Designing a minibinder for a Burkholderiaceae Nudix hydrolase domain

The target is a Nudix hydrolase domain-containing protein from Burkholderiaceae, and the sequence used here may be just one domain of it.

Target sequence: MKERATIVCRQDDKVLLVSRDGNRWALPGGILKRGETPLAAARRELAEETTLHGMCPTYLFLFGGLNKHHHVFGVDVPASRVPKPGQEIVRCRWFDWRAVAHLPVSVPTRHIITLTFSDGAPPRHVAGD

Starting minibinder, 63 residues: MTLDEKIKKYVLSQSPDGGTAPRIVLDETENSILARVYYKEGDRWKLQMAMVFDESDIEEIEQ

The two are predicted to dock like this:
């Protein structure tokens, strides 16, 4: 099981995405180091990939697949802080969160963004309580 | 067990909170299922975990 810290940076209705090749987009994040907490990994990866140092991520939820867990954090980024590509990142850009339906992103990335921006309460329709 | 019951059981087994009375919602999107697990925090339901199951994941669960 691979554990990742994954960060949803927000400014109003926009989400921050990064690209390693200029063509595909992902949320900032990465694999936890041995002994590293998810929060520490979130802070480290955010700073390394976007140069956003000193942010205070808030834990939101766990997102899973059979082989990988994303520890999902949120960050409200002040307008005074400008993200810049760091480390292996070639592009760093704000997108309207609804635009991810038309961007080359992974299925988990689409779900994580949608859940973060639009999901408030569970729907009343629940099969098999 | 139905497929829905198998998915709910699996997602609960992966959820970090084994707390009281979790609420599980399944949504079908294209050829996949999105499972969401909520727990009550005070008077509100809060998302604890979500998991996506594609066609191959569903086949594996049904085994």
């Amino acid at each position: 099981m691979k554990e990742r810290a994954t960060i949803v940076c927000r400014q109003d209705d926009k989400v921050l995405l990064v690209s390693r090749d200029g063509n595909r987009w992902a949320l900032p994040g990465g694999i936890l180091k041995r002994g590293e907490t998810p929060l520490a990994a979130a802070r480290r990866e955010l700073a390394e990939e976007t140069t956003l140092h000193g942010m205070c991520p808030t834990y939101l939820f766990l997102f899973g697949g059979l082989n990988k867990h994303h520890h999902v954090f949120g960050v409200d980024v002040p307008a005074s802080r400008v993200p810049k590509p760091g480390q292996e990142i070639v592009r760093c850009r704000w997108f309207d969160w609804r635009a991810v339906a038309h961007l080359p992103v992974s299925v988990p990335t689409r779900h994580i963004i949608t859940l973060t921006f639009s999901d408030g309460a569970p729907p009343r329709h629940v099969a098999g309580d | 067990m139905t497929l829905d019951e198998k998915i709910k059981k699996y997602v609960l087994s992966q959820s970090p909170d084994g707390g009281t009375a979790p609420r599980i919602v399944l949504d079908e999107t294209e050829n996949s299922i999105l499972a969401r697990v909520y727990y009550k925090e005070g008077d509100r339901w809060k998302l604890q975990m979500a998991m996506v199951f594609d066609e191959s994941d569903i086949e594996e669960i049904e085994q």

The site centres on a target strand running through Phe61, Leu62, Phe63 and Gly64, with which the binder's third strand pairs through backbone hydrogen bonds. Around it, the target offers a helix bearing His111 and Leu115, a loop at Leu66, and another loop carrying Pro122 and Pro123. None of these binders has been made or tested, so all structures and outcomes are predictions.

Each variant is built on the best design so far, called the incumbent, and compared with it.

Q: Asp4, in the binder's first helix, has no consistent contact with the target. What does D4L do?

A: Computed binding is about the same, and the starting design stays. Leucine finds no steady partner either, which probably explains why losing the charge matters so little.

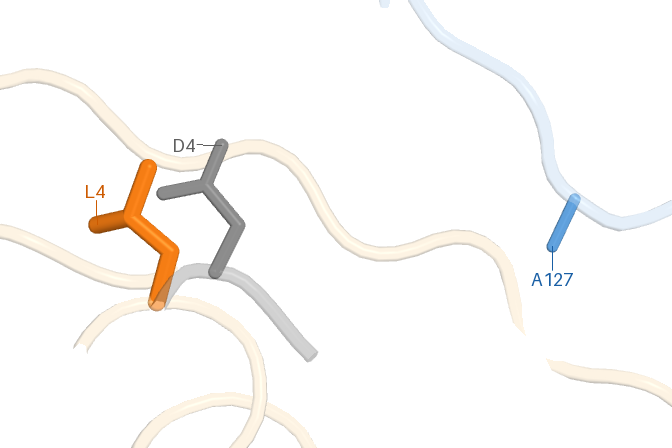
D4L is shown near target Ala127, with the old side chain in gray, the new one in orange and the target in blue. These views use one predicted model apiece and draw its polar contacts as dashes; the text follows the consensus of the predictions, so the two can differ.

Q: Lys46, on the binder's third strand, only grazes target Leu60. How does K46I fare?

A: Predicted affinity holds level, and the edit is not kept. Ile46 makes no lasting contact, although binder Tyr38 now meets target Ala121. A hydrophobic side chain near a leucine does not necessarily engage it.

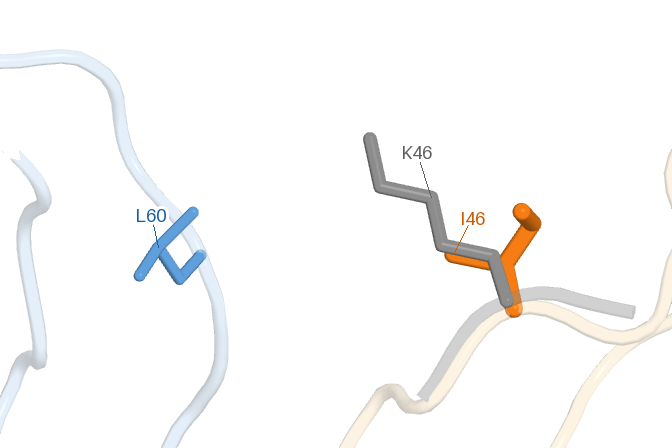
K46I is shown beside target Leu60.

Q: Lys40, on the binder's second strand, has no regular partner on the target. What follows from K40M?

A: Computed binding goes up, and this variant becomes the incumbent. Met40 has no regular partner either, but its strand neighbours gain hydrogen bonds to the target backbone: Arg36 to Asp119 and Gly120, and Tyr38 to Asp119. The benefit may be indirect, through how this strand settles against the target loop.

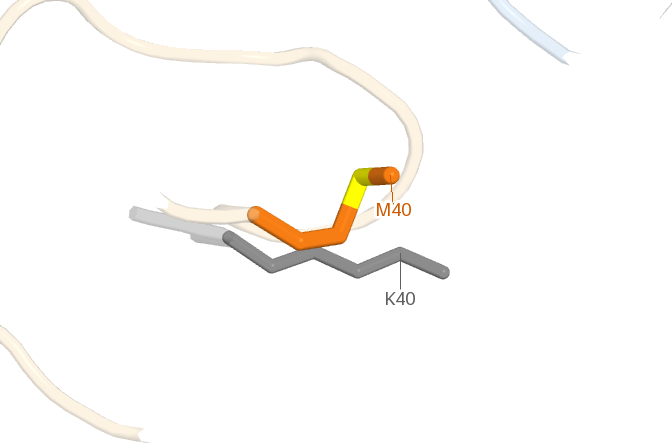
K40M is shown with no target residue near enough to draw.

Q: Binder Tyr38 now hydrogen-bonds to the backbone of target Asp119 and rests against Ala121 and Pro122. What happens when Y38F removes its hydroxyl?

A: The edit is expected to reduce affinity and is dropped. Phe38 lies against target Gly120, Ala121 and Pro122, but its ring cannot make the hydrogen bond. Binder Arg36 also loses its bonds to the loop, and binder Leu34 leaves target Phe63. The hydroxyl plausibly helps organize this polar patch.

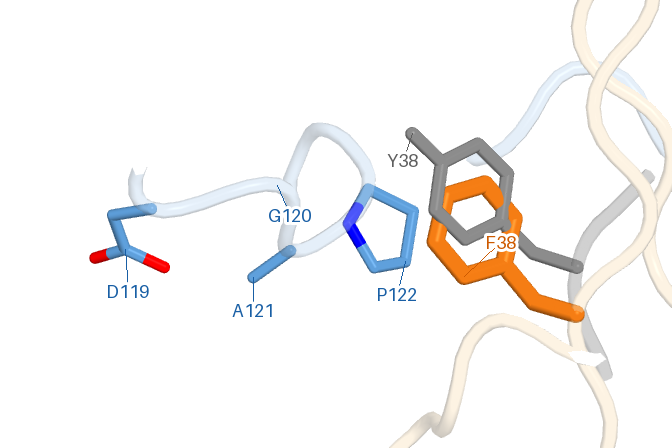
Y38F is shown with target Asp119, Gly120, Ala121 and Pro122.

Q: In the binder, first-helix Gln14 brushes target Leu62 and His69, Arg36 touches target Leu115 while bonding to the loop backbone, and third-strand Trp45 rests on target Pro122. What do Q14Y, R36F and W45V do together?

A: Computed binding goes down, so the incumbent stays. Tyr14 reaches target Met1 and His69, and Phe36 contacts target Leu115, Pro122 and Pro123, while Val45 has no steady partner. Losing the arginine's hydrogen bonds and the tryptophan's broad face may outweigh the new packing, though no single edit can be blamed.

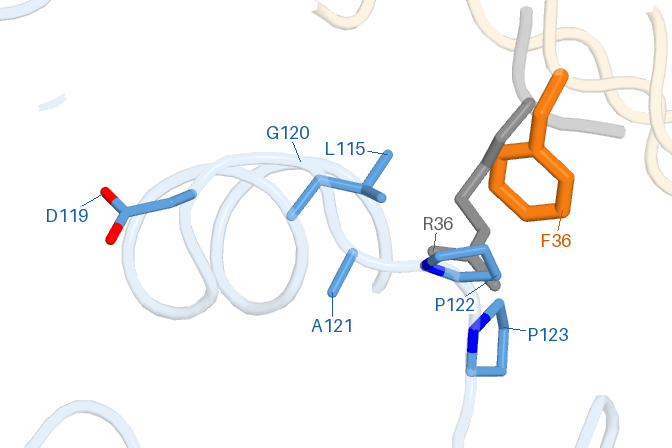
R36F is shown with target Leu115 and the loop from Asp119 to Pro123.

Q: Gln48, on the binder's third strand, pairs backbone to backbone with target Leu62. Does Q48I change anything?

A: Expected affinity hardly moves, and Gln48 remains. Ile48 keeps the same pairing, which uses no side-chain atoms.

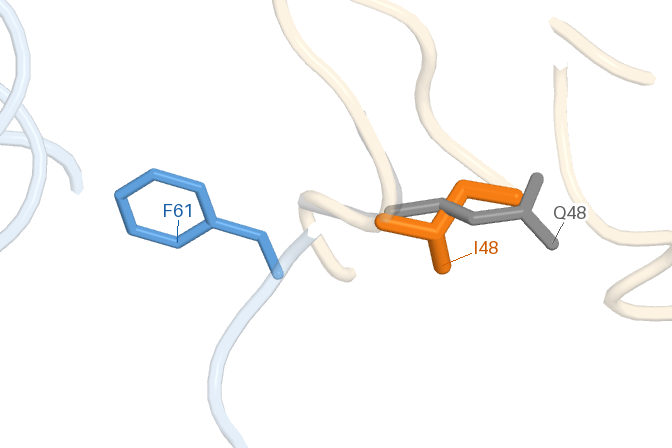
Q48I is shown beside target Phe61.

Q: Binder Gln14 skims target Leu62 and His69, first-strand Arg23 touches target Pro122, and binder Tyr38 engages target Asp119, Ala121 and Pro122. What comes of combining Q14F, R23P and Y38R?

A: Computed binding goes down sharply, and all three edits are discarded. The binder cannot be placed reliably on the target, so contacts offer no explanation. Proline lacks a backbone NH and may disrupt the binder's sheet, but the other edits could also contribute.

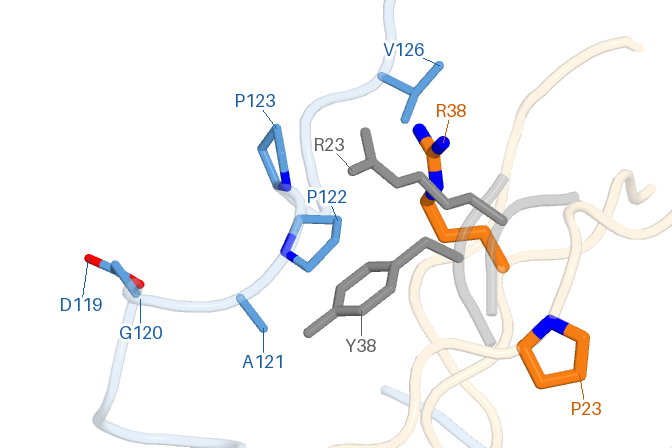
Y38R and R23P are shown with target Asp119 through Pro123, and Val126.

Q: Met51, on the binder's third strand, lies over target Gly64 and Gly65. What is the effect of M51F?

A: It is expected to enhance affinity and joins K40M in the incumbent. Phe51 covers the same glycines, whose exposed backbone probably suits a flat ring. Binder Tyr10 gains a hydrogen bond to the backbone of target Asn67, binder Gln14 bonds to target His69, and binder Ile61 meets target Leu66. Binder Arg36 and Tyr38 lose their bonds to target Asp119, so those particular bonds appear dispensable.

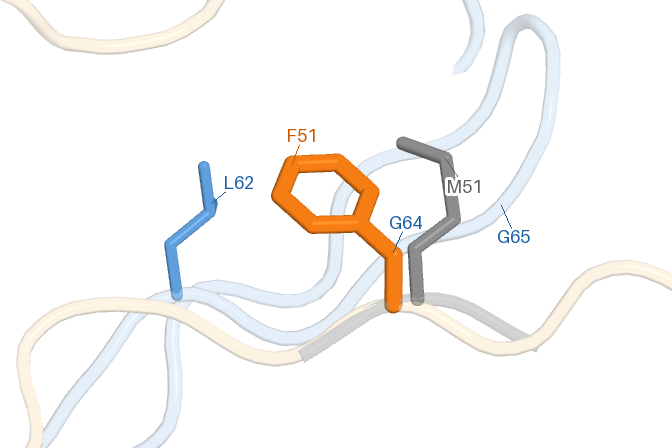
M51F is shown with target Leu62, Gly64 and Gly65.

Q: Leu47, on the same binder strand, nestles against target Phe61 and Leu115. How does L47G turn out?

A: A large reduction in affinity is predicted, and leucine stays. Gly47 scarcely reaches target Phe61 and loses Leu115. Removing the side chain likely leaves a hydrophobic patch uncovered, and glycine may also loosen the strand.

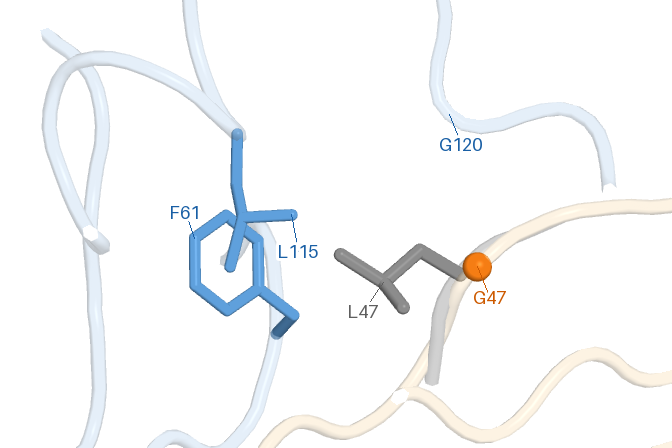
L47G is shown with target Phe61, Leu115 and Gly120.

Q: Binder Leu47 contacts target Phe61 and Leu115, binder Gln48 pairs with target Leu62, and binder Phe51 covers the two glycines. What about L47I, Q48I and F51S at once?

A: Computed binding goes down, and the variant is set aside. Ile48 preserves the pairing, but Ile47 loses target Phe61 and Ser51 loses target Gly65. Since Q48I alone is neutral in an earlier design, thinner packing at binder positions 47 and 51 is the likelier cause, although their effects cannot be separated.

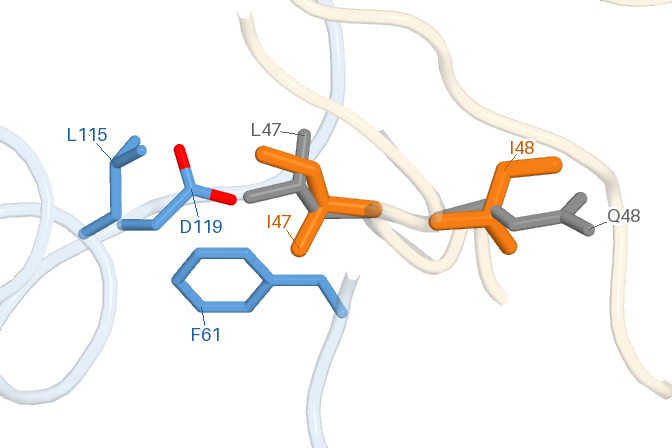
L47I and Q48I are shown with target Phe61, Leu115 and Asp119.

Q: Binder Gln48 still pairs with target Leu62. What if Q48N shortens its side chain?

A: Predicted binding is essentially unchanged, and the incumbent stands. Asn48 makes the same backbone pairing, again suggesting that the side chain here matters little.

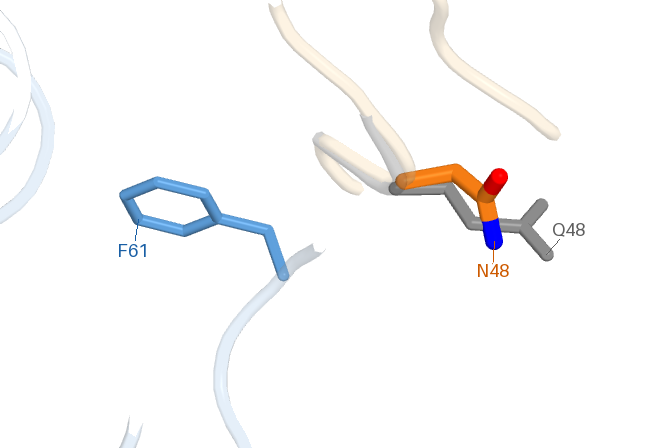
Q48N is shown beside target Phe61.

Q: Ala50, on the binder's third strand, bonds through its backbone to target Leu62 and Gly64 and sits against Phe63. What does A50V bring?

A: Computed binding goes down steeply, so alanine is retained. Val50 keeps those contacts and adds target Leu115, but binder Arg23, Leu34 and Arg36 lose target Pro122, His111 and Leu115, respectively. The branched side chain may act as a wedge, holding its neighbours off the target.

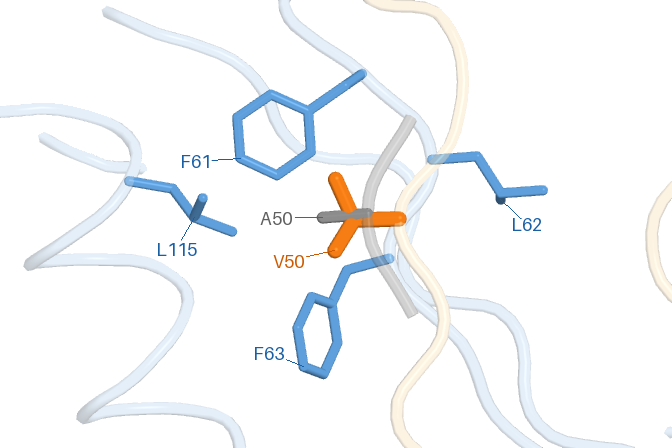
A50V is shown with target Phe61, Leu62, Phe63 and Leu115.

Q: Phe53, further along that binder strand, leans on target Gly65. Where does F53I lead?

A: The edit is expected to reduce affinity greatly and is not adopted. Ile53 has no stable contact, and binder Tyr10, Gln14 and Ile61 lose the interactions that arrived with M51F. The ring may both cover the glycine and help position the binder's helices.

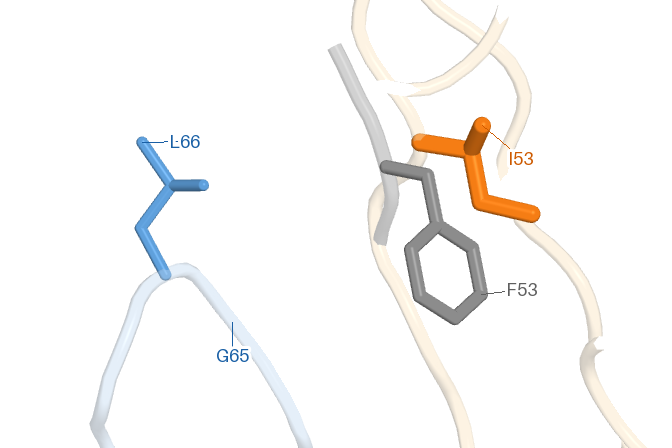
F53I is shown with target Gly65 and Leu66.

Q: Met49, also on the binder's third strand, touches target Leu62. How does M49W compare?

A: Modelled binding goes down by a wide margin, leaving the incumbent in place. Trp49 still touches that leucine, but binder Tyr10 and Gln14 lose their hydrogen bonds, and binder Arg23 leaves target Pro122. The bulky indole probably does not fit without shifting its surroundings.

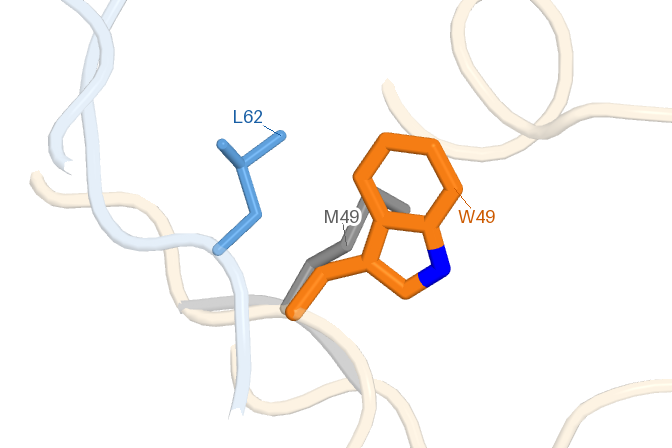
M49W is shown beside target Leu62.

Q: Binder Gln48 and Met49 both engage target Leu62, while binder Val52 pairs with target Gly64 and contacts Phe63, Val107 and His111. What results from Q48N, M49A and V52F together?

A: Computed binding goes up, and all three edits enter the incumbent. Each new residue keeps its predecessor's partners. Binder Pro16 meets target Leu62, and binder Arg36 and Tyr38 regain their bonds to target Asp119, though binder Phe51 slips off target Gly65. Phe52 may fill the space between the target's strand and helix more fully, while Ala49 may allow a closer approach. Neither is tried alone, so the gain belongs to the combination.

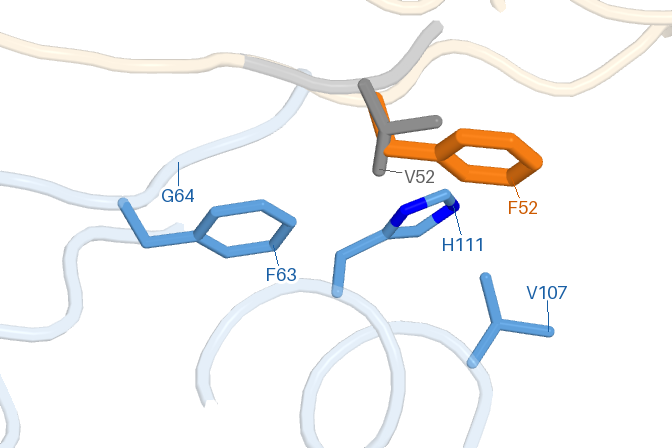
V52F is shown with target Phe63, Gly64, Val107 and His111.

Q: Arg23, on the binder's first strand, lies against target Pro122. What difference does R23M make?

A: Expected affinity stays about level, and arginine remains. Met23 keeps the proline and adds target Val126, while binder Val25 reaches target Pro123. Binder Arg36 loses its loop hydrogen bonds, and binder Tyr38 switches from target Asp119 to Gly120. The gains and losses may cancel.

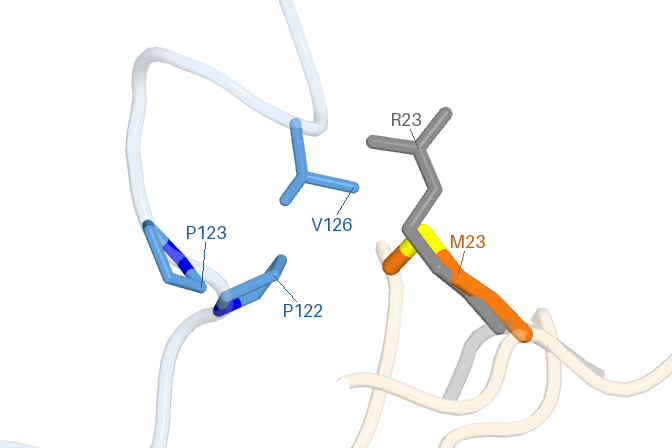
R23M is shown with target Pro122, Pro123 and Val126.

Q: Asp43, in a binder loop, hydrogen-bonds through its backbone to target Arg124. What happens with D43E?

A: There is no appreciable change in computed binding, and the edit is left out. Glu43 has no persistent contact, suggesting that this peripheral bond contributes little.

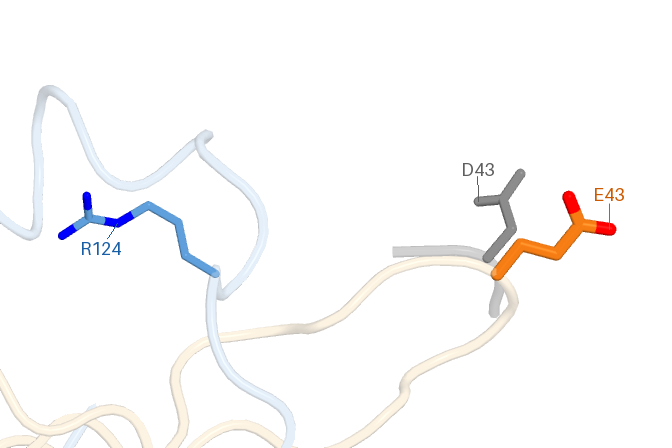
D43E is shown beside target Arg124.

The best design carries K40M, Q48N, M49A, M51F and V52F. It is predicted to bind far better than the starting design, and its interface is modelled with confidence.

Final sequence: MTLDEKIKKYVLSQSPDGGTAPRIVLDETENSILARVYYMEGDRWKLNAAFFFDESDIEEIEQ

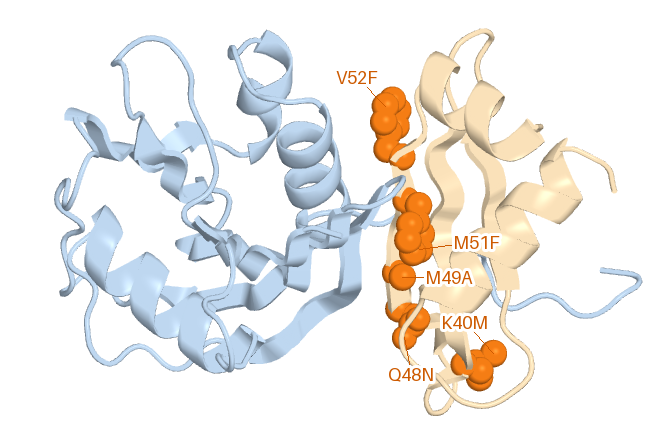
The final complex is shown with the target in pale blue, the binder in pale orange and the side chains that differ from the start as orange spheres.

The predictions favor a binder strand that pairs with target Leu62 and Gly64 and carries side chains sized to each spot. Leucine suits binder position 47, against target Phe61 and Leu115, and small alanine suits position 50, against target Phe63. Phenylalanine is favored at binder positions 51 and 53, over the target's glycines. Alanine at 49 and phenylalanine at 52, the latter facing target Phe63, Val107 and His111, do well as part of a combination. Binder position 48 accepts glutamine, asparagine or isoleucine.

Along the target loop from Asp119 to Pro122, the predictions favor side chains that can both pack and hydrogen-bond, as binder Tyr38 and Arg36 do, with Trp45 alongside and Met40 apparently helping indirectly. The case for Arg36 and Trp45 rests on a combined variant. The changes to avoid in the binder are extra bulk at 49 or 50, glycine at 47, loss of the rings at 51 or 53, loss of the Tyr38 hydroxyl and, more tentatively, proline within a strand.